# Designing a nanobody against a glutaredoxin domain-containing protein

The target is a glutaredoxin domain-containing protein from saccharomyceta.

Target sequence: MSDYNTKAKEIINSHQFVQFSANWCPDCVYANSVWSKFGVSDKVHVFDIGNLSKDEQAQWRDAFESVSKIRNLPTIFVNGKAWGTESELHKYESKGTLKDELSKIGLIN

Starting nanobody, numbered sequentially along the chain: QVQLQESGGGLVQAGGSLRLSCAVSGITDIAPLAYWYRQAPGKQRELVAIIFSAGSTMYADSAKGRFTISRDNTKNTVYLQMDNLKPEDTAVYYCNANWRGQSYWGQGTQVTVSS

Computed backbone of the complex, before any changes:
Amino acid sequence: MSDYNTKAKEIINSHQFVQFSANWCPDCVYANSVWSKFGVSDKVHVFDIGNLSKDEQAQWRDAFESVSKIRNLPTIFVNGKAWGTESELHKYESKGTLKDELSKIGLIN
Amino acid sequence: QVQLQESGGGLVQAGGSLRLSCAVSGITDIAPLAYWYRQAPGKQRELVAIIFSAGSTMYADSAKGRFTISRDNTKNTVYLQMDNLKPEDTAVYYCNANWRGQSYWGQGTQVTVSS
């Protein structure tokens, strides 16, 4: 329980851009497609739990929610802080501001 | 400057073993969190193992029971012991570590497992 929370914090702080993710999650697939579209997949550290046991996945999801206050998959962290989910990406894409928002966080130029 | 250098890769027959090393230079203390990743041709880089600052570990399902991540704090080195290797383990293996809020990657070491 608390051990997973400590581990989640370490993972969140391990890279400038971290995505808490699962390969079975369509919203995570969408987020990954956004990174690919902008050529930045190598900059986003994807911590993917989809190949772990169901019990492990549940523990990780509880831990990340406890730390971030967000249960959504994916949750995207920038510099150790929750930045958004696939909902933010969809919103920015529909507004035509996605490129600008990714530039603001330093993911693209 | 901080650098990570992987070594220990090579060609091995299925069922064999290799021990990868990730030597961390340019620091005076061990990196608190380290990862091993691998990337096969035409595939996305995938997580293999994590060793956390407190020494606990986590493994991808494909690695459980066959691979062991460990760390020697006196040598600033992270290891990946790979046993019972399979052709699907063929990939370039990368270590990654965080030190003082910055992430560092090695250049990778090739592991090739023949059937």
């Amino acid at each position: 329980m608390s051990d997973y929370n400590t581990k989640a914090k370490e993972i969140i702080n391990s890279h400038q851009f971290v995505q808490f993710s699962a390969n079975w999650c369509p919203d995570c697939v969408y987020a990954n497609s956004v990174w690919s579209k902008f050529g930045v997949s190598d900059k986003v550290h994807v911590f993917d739990i989809g190949n772990l046991s169901k019990d492990e996945q549940a523990q990780w999801r509880d831990a990340f929610e406890s730390v971030s206050k967000i249960r959504n998959l994916p949750t995207i962290f920038v510099n150790g802080k929750a930045w958004g989910t696939e909902s933010e990406l969809h919103k920015y894409e529909s507004k035509g501001t996605l490129k600008d928002e990714l530039s603001k966080i330093g993911l693209i130029n | 400057q901080v650098q990570l250098q992987e070594s220990g890769g090579g060609l091995v027959q299925a069922g064999g073993s290799l021990r990868l090393s990730c030597a961390v230079s340019g620091i005076t203390d061990i990196a608190p969190l380290a990862y091993w990743y691998r990337q096969a041709p035409g595939k996305q880089r995938e997580l293999v193992a994590i060793i956390f600052s407190a020494g606990s570990t986590m493994y991808a399902d494909s690695a459980k029971g066959r691979f062991t991540i460990s760390r020697d704090n006196t040598k600033n080195t992270v290891y990946l012991q790979m046993d019972n290797l399979k052709p699907e383990d063929t990939a370039v293996y990368y270590c990654n570590a965080n030190w003082r809020g910055q992430s560092y990657w090695g250049q990778g070491t090739q592991v090739t497992v023949s059937s």

All structures and effects on binding here are computed predictions, not measurements.

## Design 1

The binder gets isoleucine in place of Leu33 in CDR1, plus threonine in place of Asn98 and glycine in place of Ser103 in CDR3. The old residues contact target Glu10, Ser14 and His15, respectively. Is this predicted to improve on the starting nanobody?

Result: Yes, an improvement, and it becomes the running best. Ile33 also reaches target Ile11, while Thr98 and Gly103 give up their predecessors' hydrogen bonds. Added hydrophobic contact may help, but no single mutation can be credited.

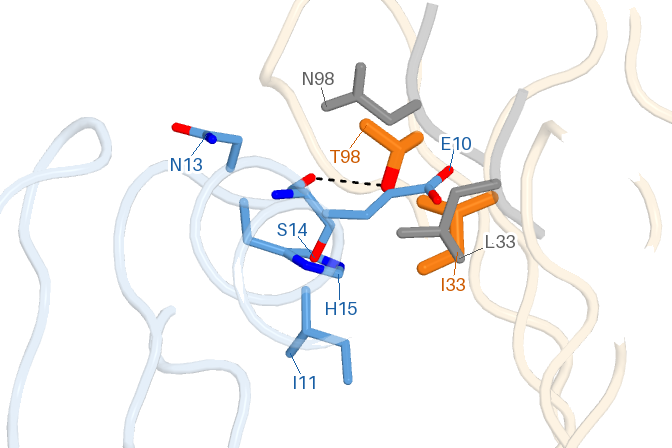
Isoleucine in place of Leu33 and threonine in place of Asn98, with old side chains gray, new ones orange and target residues, including Glu10, Ile11 and Ser14, blue. The close-ups each come from a single predicted structure, whose polar contacts are dashed; the discussion ignores those that don't recur across predictions.

## Design 2

CDR2 gets tryptophan in place of Met58, which rests against target Phe47, Leu52 and Trp60. Is this worth synthesizing for tighter binding?

Result: Yes, likely so, as predicted binding is far better. The mutation is carried forward. Trp58 hydrogen-bonds to target Tyr4 and lies against Tyr4, Lys7, Leu52 and Trp60. Its broad ring probably covers this largely hydrophobic patch more fully while supplying a hydrogen-bond donor. Elsewhere, binder Tyr35 switches its hydrogen bond from target Ser14 to His45.

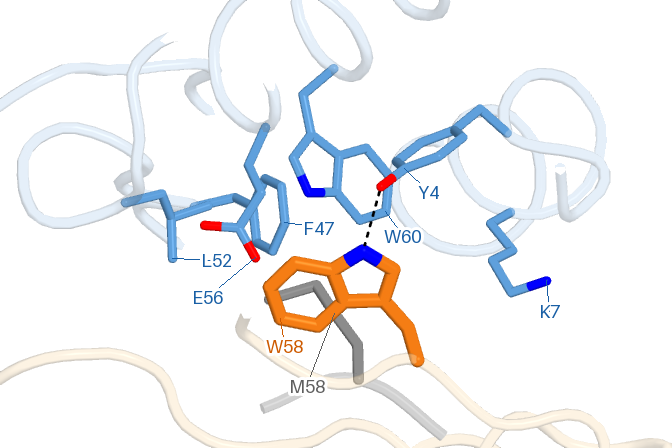
Tryptophan in place of Met58, with target Tyr4, Lys7, Leu52 and Trp60.

## Design 3

CDR2 gets threonine in place of Ser53, which hydrogen-bonds to target Glu10 through both backbone and side chain. Would binding be better or worse?

Result: Neither; it is predicted to be similar, so serine stays. Threonine also has a hydroxyl and preserves these bonds, and its extra methyl apparently adds little.

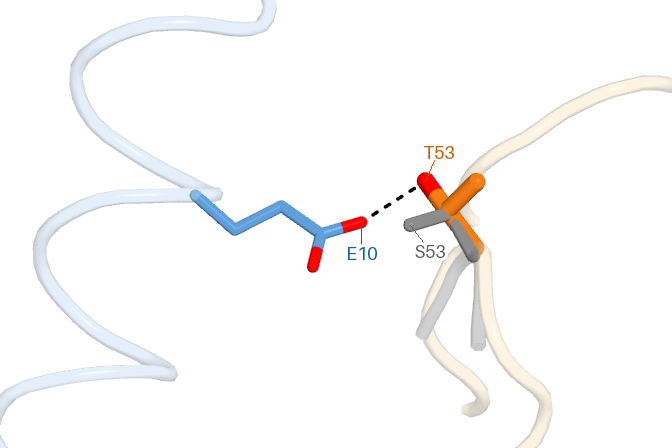
Threonine in place of binder Ser53, with target Glu10.

## Design 4

CDR3 gets glycine in place of Asn96, which only grazes target His45. Does this make a better or a worse binder?

Result: A worse one, by prediction, so asparagine stays. Gly96 has no lasting contact with the target, but so small a loss hardly explains the outcome. Glycine may loosen the base of the loop.

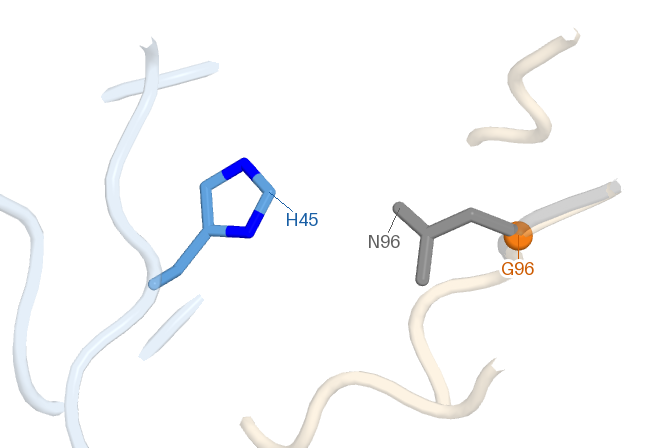
Glycine in place of Asn96, with target His45.

## Design 5

The binder gets phenylalanine in place of Tyr35 in CDR1, plus lysine in place of Ile50 and tryptophan in place of Phe52 in CDR2. Tyr35 hydrogen-bonds to target His45, Ile50 meets target Phe47 and Trp60, and Phe52 covers target Lys7, Glu10 and Ile11. How well does this design bind?

Result: Far less well than the running best, the prediction suggests, and it is dropped. The binder cannot be placed reliably, so its contacts are unknown. The missing hydroxyl, a charge beside aromatic residues or the larger ring could each contribute.

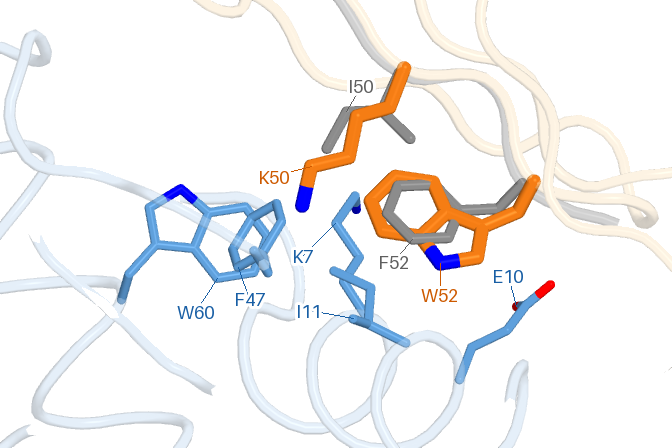
Tryptophan in place of Phe52 and lysine in place of Ile50, laid onto the earlier design's pose, with target Lys7, Glu10, Ile11, Phe47 and Trp60.

## Design 6

The only mutation is tryptophan in place of Phe52, the binder ring lying on the target helix at Lys7, Glu10 and Ile11. How does it stack up against the running best?

Result: Far behind in predicted binding, so phenylalanine stays. Trp52 hydrogen-bonds to target Glu10 but loses Ile11, and binder Ser53 loses its bonds to Glu10. The larger ring probably displaces the loop, which could also account for much of the previous outcome.

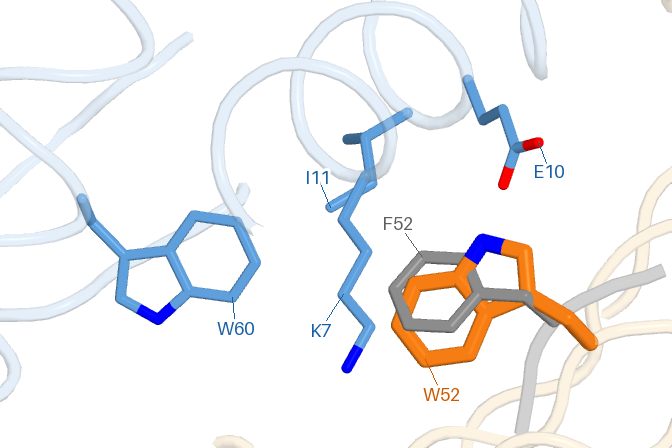
Tryptophan in place of Phe52, with target Lys7, Glu10 and Ile11.

## Design 7

The binder gets glutamate in place of Tyr35, asparagine in place of Phe52 and, in CDR3, arginine in place of Gln102. Tyr35 contacts target His45 and Phe47, Phe52 covers the target helix, and Gln102 brushes target His15. Is this predicted to improve on the running best?

Result: No, it is a large step backward and is discarded. Glu35 and Asn52 hydrogen-bond to target His45 and Glu10, respectively, and Arg102 forms a salt bridge with target Asp42. However, the rings' contacts with target Phe47, Lys7 and Ile11 vanish, as do the hydrogen bonds from binder Ser53 and Trp58. The polar contacts seem unable to compensate, though the mutations' effects cannot be separated.

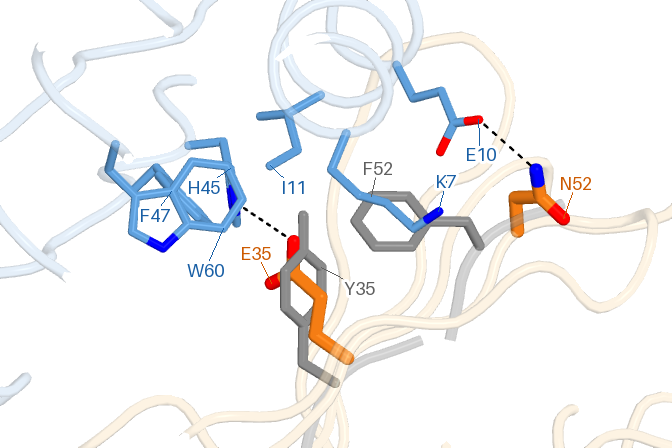
Glutamate in place of Tyr35 and asparagine in place of Phe52, with target Glu10, Ile11, His45 and Phe47.

## Design 8

CDR3 gets lysine in place of Gly101, which skims target Ser14, His15 and Gln16. Is this worth making if the goal is tighter binding?

Result: Yes, likely worth it. Predicted binding improves, and this becomes the running best. Lys101 hydrogen-bonds to the backbone of target Asn13 and leans on His15. Its length probably lets it engage the end of the helix, where exposed backbone carbonyls generally welcome a positive donor.

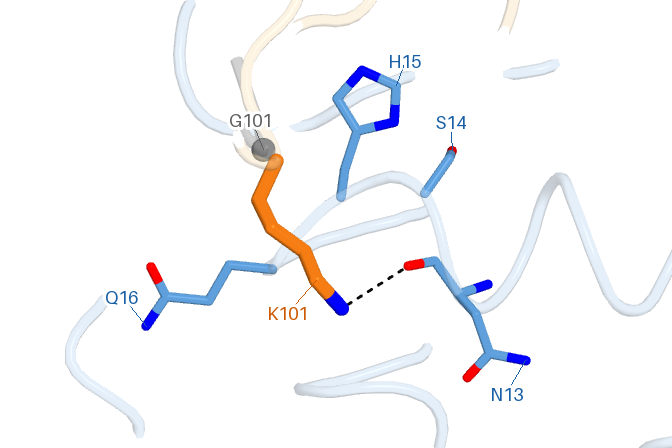
Lysine in place of Gly101, with target Asn13, Ser14, His15 and Gln16.

## Design 9

The binder gets alanine in place of Gln102, which has only faint contact with target His15. Would it bind better or worse?

Result: Neither; similar binding is expected, and the running best stands. Ala102 merely brushes target Ser14 and His15, suggesting that glutamine's amide contributes little.

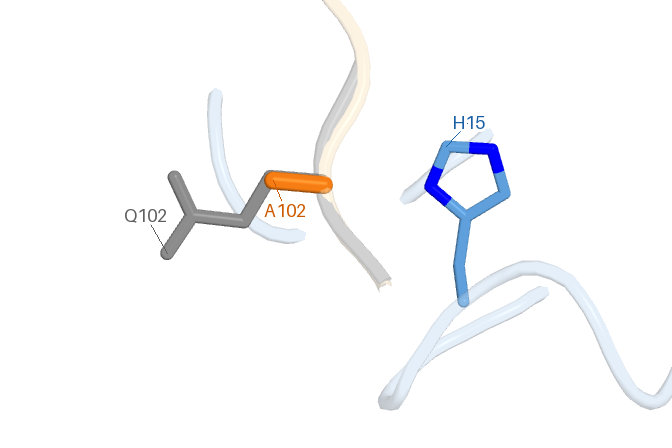
Alanine in place of Gln102, with target His15.

## Design 10

CDR2 gets leucine in place of Ala54 and aspartate in place of Ser56, alongside alanine in place of Gln102 in CDR3. Ala54 has no stable partner, while Ser56 and Gln102 graze target Lys7 and His15, respectively. Does this make a better or a worse binder?

Result: Neither; predicted binding stays comparable, and none of the mutations is kept. Asp56 forms a salt bridge with target Lys7, Leu54 finds no lasting contact, and Ala102 remains peripheral. These positions may be too exposed to matter much.

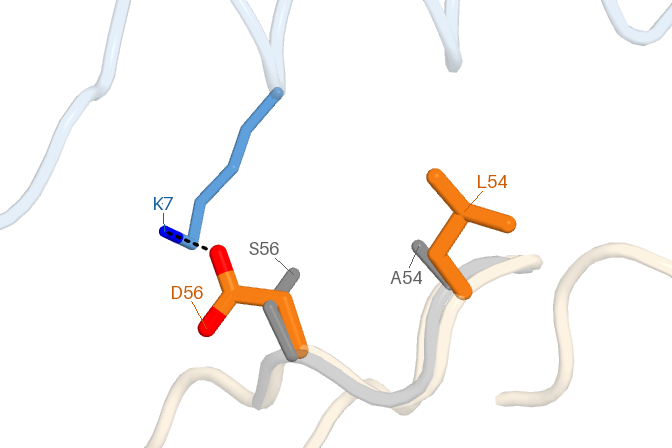
Aspartate in place of Ser56 and leucine in place of Ala54, with target Lys7.

## Design 11

The binder's sole mutation is aspartate in place of Ser56, which lightly touches target Lys7. How well does it bind afterward?

Result: About as well as before, by prediction, so serine stays. Asp56 makes the salt bridge with target Lys7 but also sits near the negative Asp3. Repulsion, or the cost of stripping water from the charges, may cancel the gain.

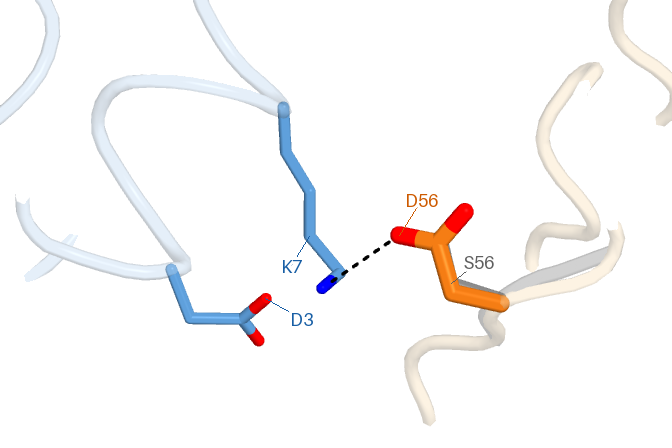
Aspartate in place of Ser56, with target Asp3 and Lys7.

## Design 12

The binder gets glycine in place of Gln102, at the interface's edge near target His15. How does it compare with the running best?

Result: Roughly level in predicted binding, and it is not adopted. Gly102 still grazes target His15. Binder Ser53 loses its hydrogen bonds to target Glu10, while binder Leu47 gains contact with target Leu52. Such shifts may offset one another, or those bonds may be dispensable.

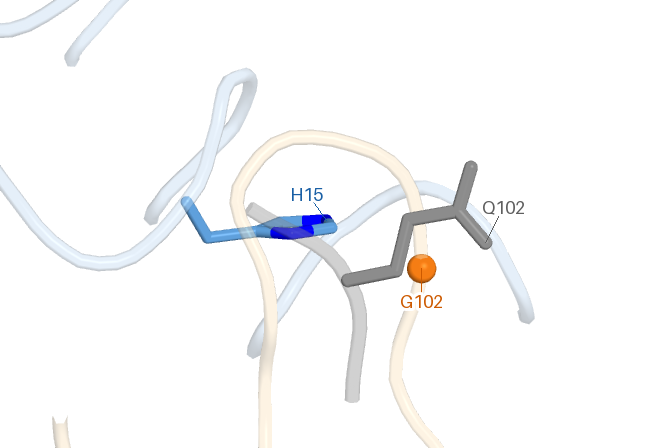
Glycine in place of Gln102, with target His15.

## Design 13

CDR2 gets glutamate in place of Thr57, which scarcely meets target Lys7. Is an improvement on the running best predicted?

Result: No, the two are roughly equal, and threonine stays. Glu57 forms no salt bridge with that lysine, probably because its side chain points elsewhere.

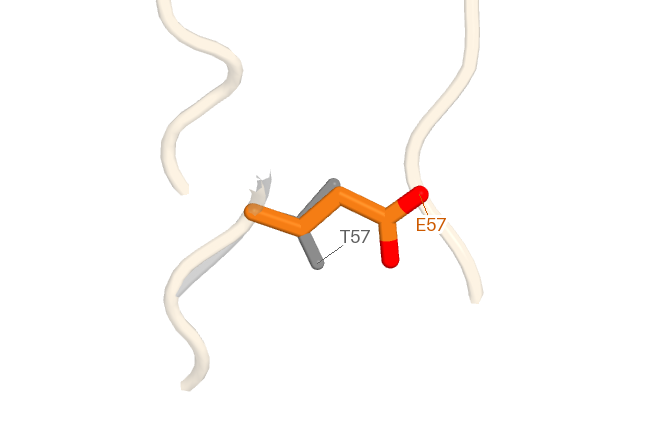
Glutamate in place of Thr57, with no target residue close enough to draw.

## Design 14

The binder gets serine in place of Gln102, a loose neighbor of target His15. Is this worth synthesizing for tighter binding?

Result: Probably not; computed binding looks unchanged, and glutamine stays. Ser102 is just as marginal, and binder Thr98 loses a hydrogen bond to target His15 at no evident cost. Position 102 seems to tolerate small side chains readily.

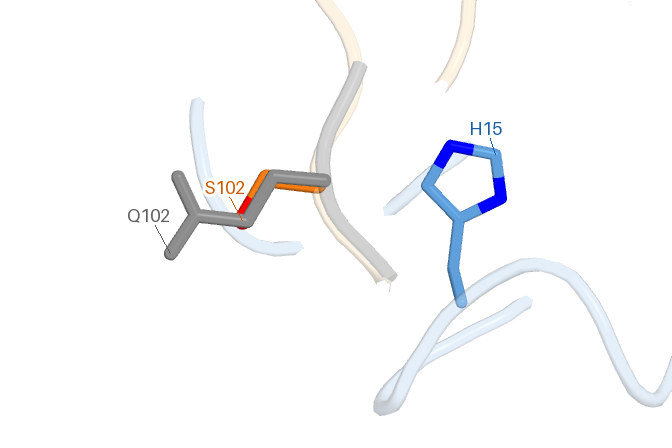
Serine in place of Gln102, with target His15.

## Design 15

The binder gets glycine in place of Phe52, whose ring spans target Lys7, Glu10 and Ile11. Would binding be better or worse?

Result: Far worse, according to the prediction, and the mutation is dropped. Gly52 hardly reaches the helix, and binder Ser53 loses its side-chain bond to target Glu10. The ring probably matters because it buries target Ile11 and the nonpolar stems of Lys7 and Glu10.

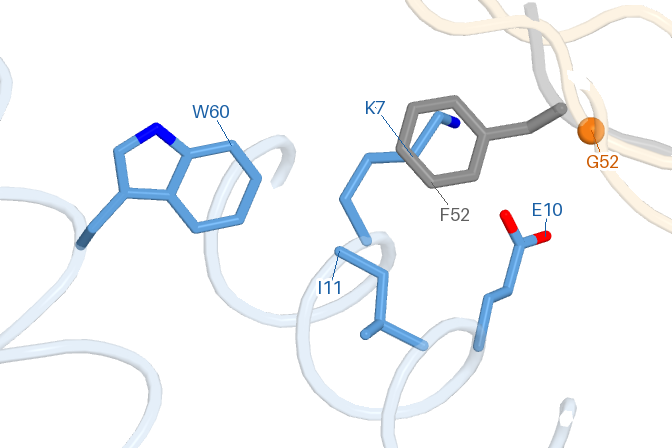
Glycine in place of Phe52, with target Lys7, Glu10 and Ile11.

## Design 16

The binder gets isoleucine in place of Trp58, which hydrogen-bonds to target Tyr4 and nestles among Lys7, Leu52, Glu56 and Trp60. Is this a better or a worse binder?

Result: A far worse one, by prediction, so tryptophan stays. Ile58 retains only target Trp60, and binder Tyr35 shifts back toward target Ser14. A small, branched hydrophobic side chain apparently cannot span this patch.

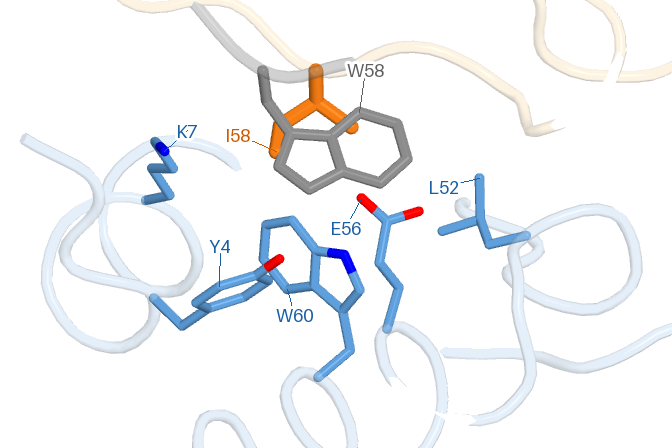
Isoleucine in place of Trp58, with target Tyr4, Lys7, Leu52, Glu56 and Trp60.

## Design 17

The binder gets phenylalanine in place of Trp58, which stretches from target Tyr4 and Lys7 to Leu52, Glu56 and Trp60. How does it stack up against the running best?

Result: Behind it in predicted binding, and it is not kept. Phe58 holds target Leu52, Glu56 and Trp60 but loses Tyr4 and Lys7. Its flat ring may explain why it fares better than isoleucine, though it lacks tryptophan's reach and hydrogen-bond donor.

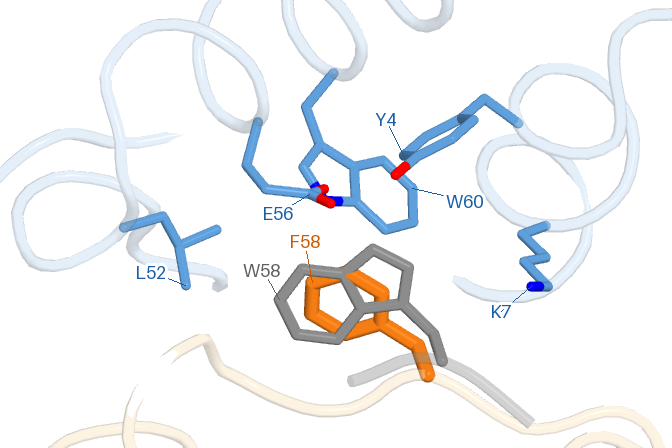
Phenylalanine in place of Trp58, with target Tyr4, Lys7, Leu52, Glu56 and Trp60.

## What does this target want from a binder?

The overall best is Design 8, predicted to bind far better than the start, with a confidently modelled interface. It carries Ile33, Trp58, Thr98, Lys101 and Gly103.

Final sequence: QVQLQESGGGLVQAGGSLRLSCAVSGITDIAPIAYWYRQAPGKQRELVAIIFSAGSTWYADSAKGRFTISRDNTKNTVYLQMDNLKPEDTAVYYCNATWRKQGYWGQGTQVTVSS

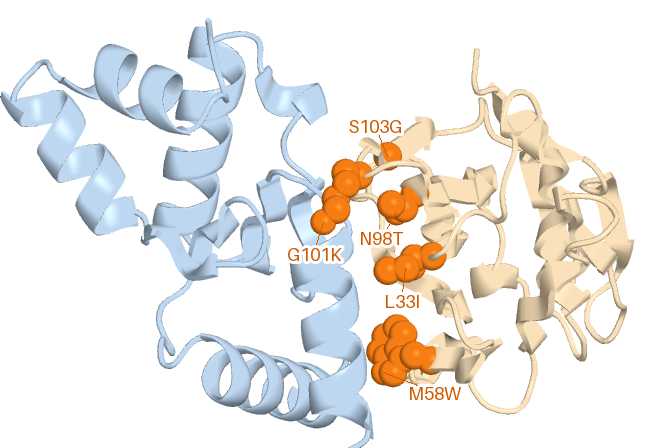
The final complex, with the target pale blue, the binder pale orange and side chains that differ from the start as orange spheres.

The predictions favor well-fitted aromatic rings in CDR2: tryptophan at 58, spanning target Tyr4 to Trp60, and phenylalanine at 52, against target Lys7, Glu10 and Ile11. In CDR3 they favor lysine at 101, reaching the backbone of target Asn13. Binder Tyr35 and Ile50 cover target Phe47 and seem sensible to keep, though neither is tested alone. Likewise, Ile33, Thr98 and Gly103 are supported only as a group.

The predictions argue against smaller side chains at binder position 58, removing or enlarging the ring at 52, and glycine at 96. They are largely indifferent to the mutations tried at 53, 54, 56 and 57, and to small residues at 102. On this surface, they reward close fit more than added salt bridges at the rim.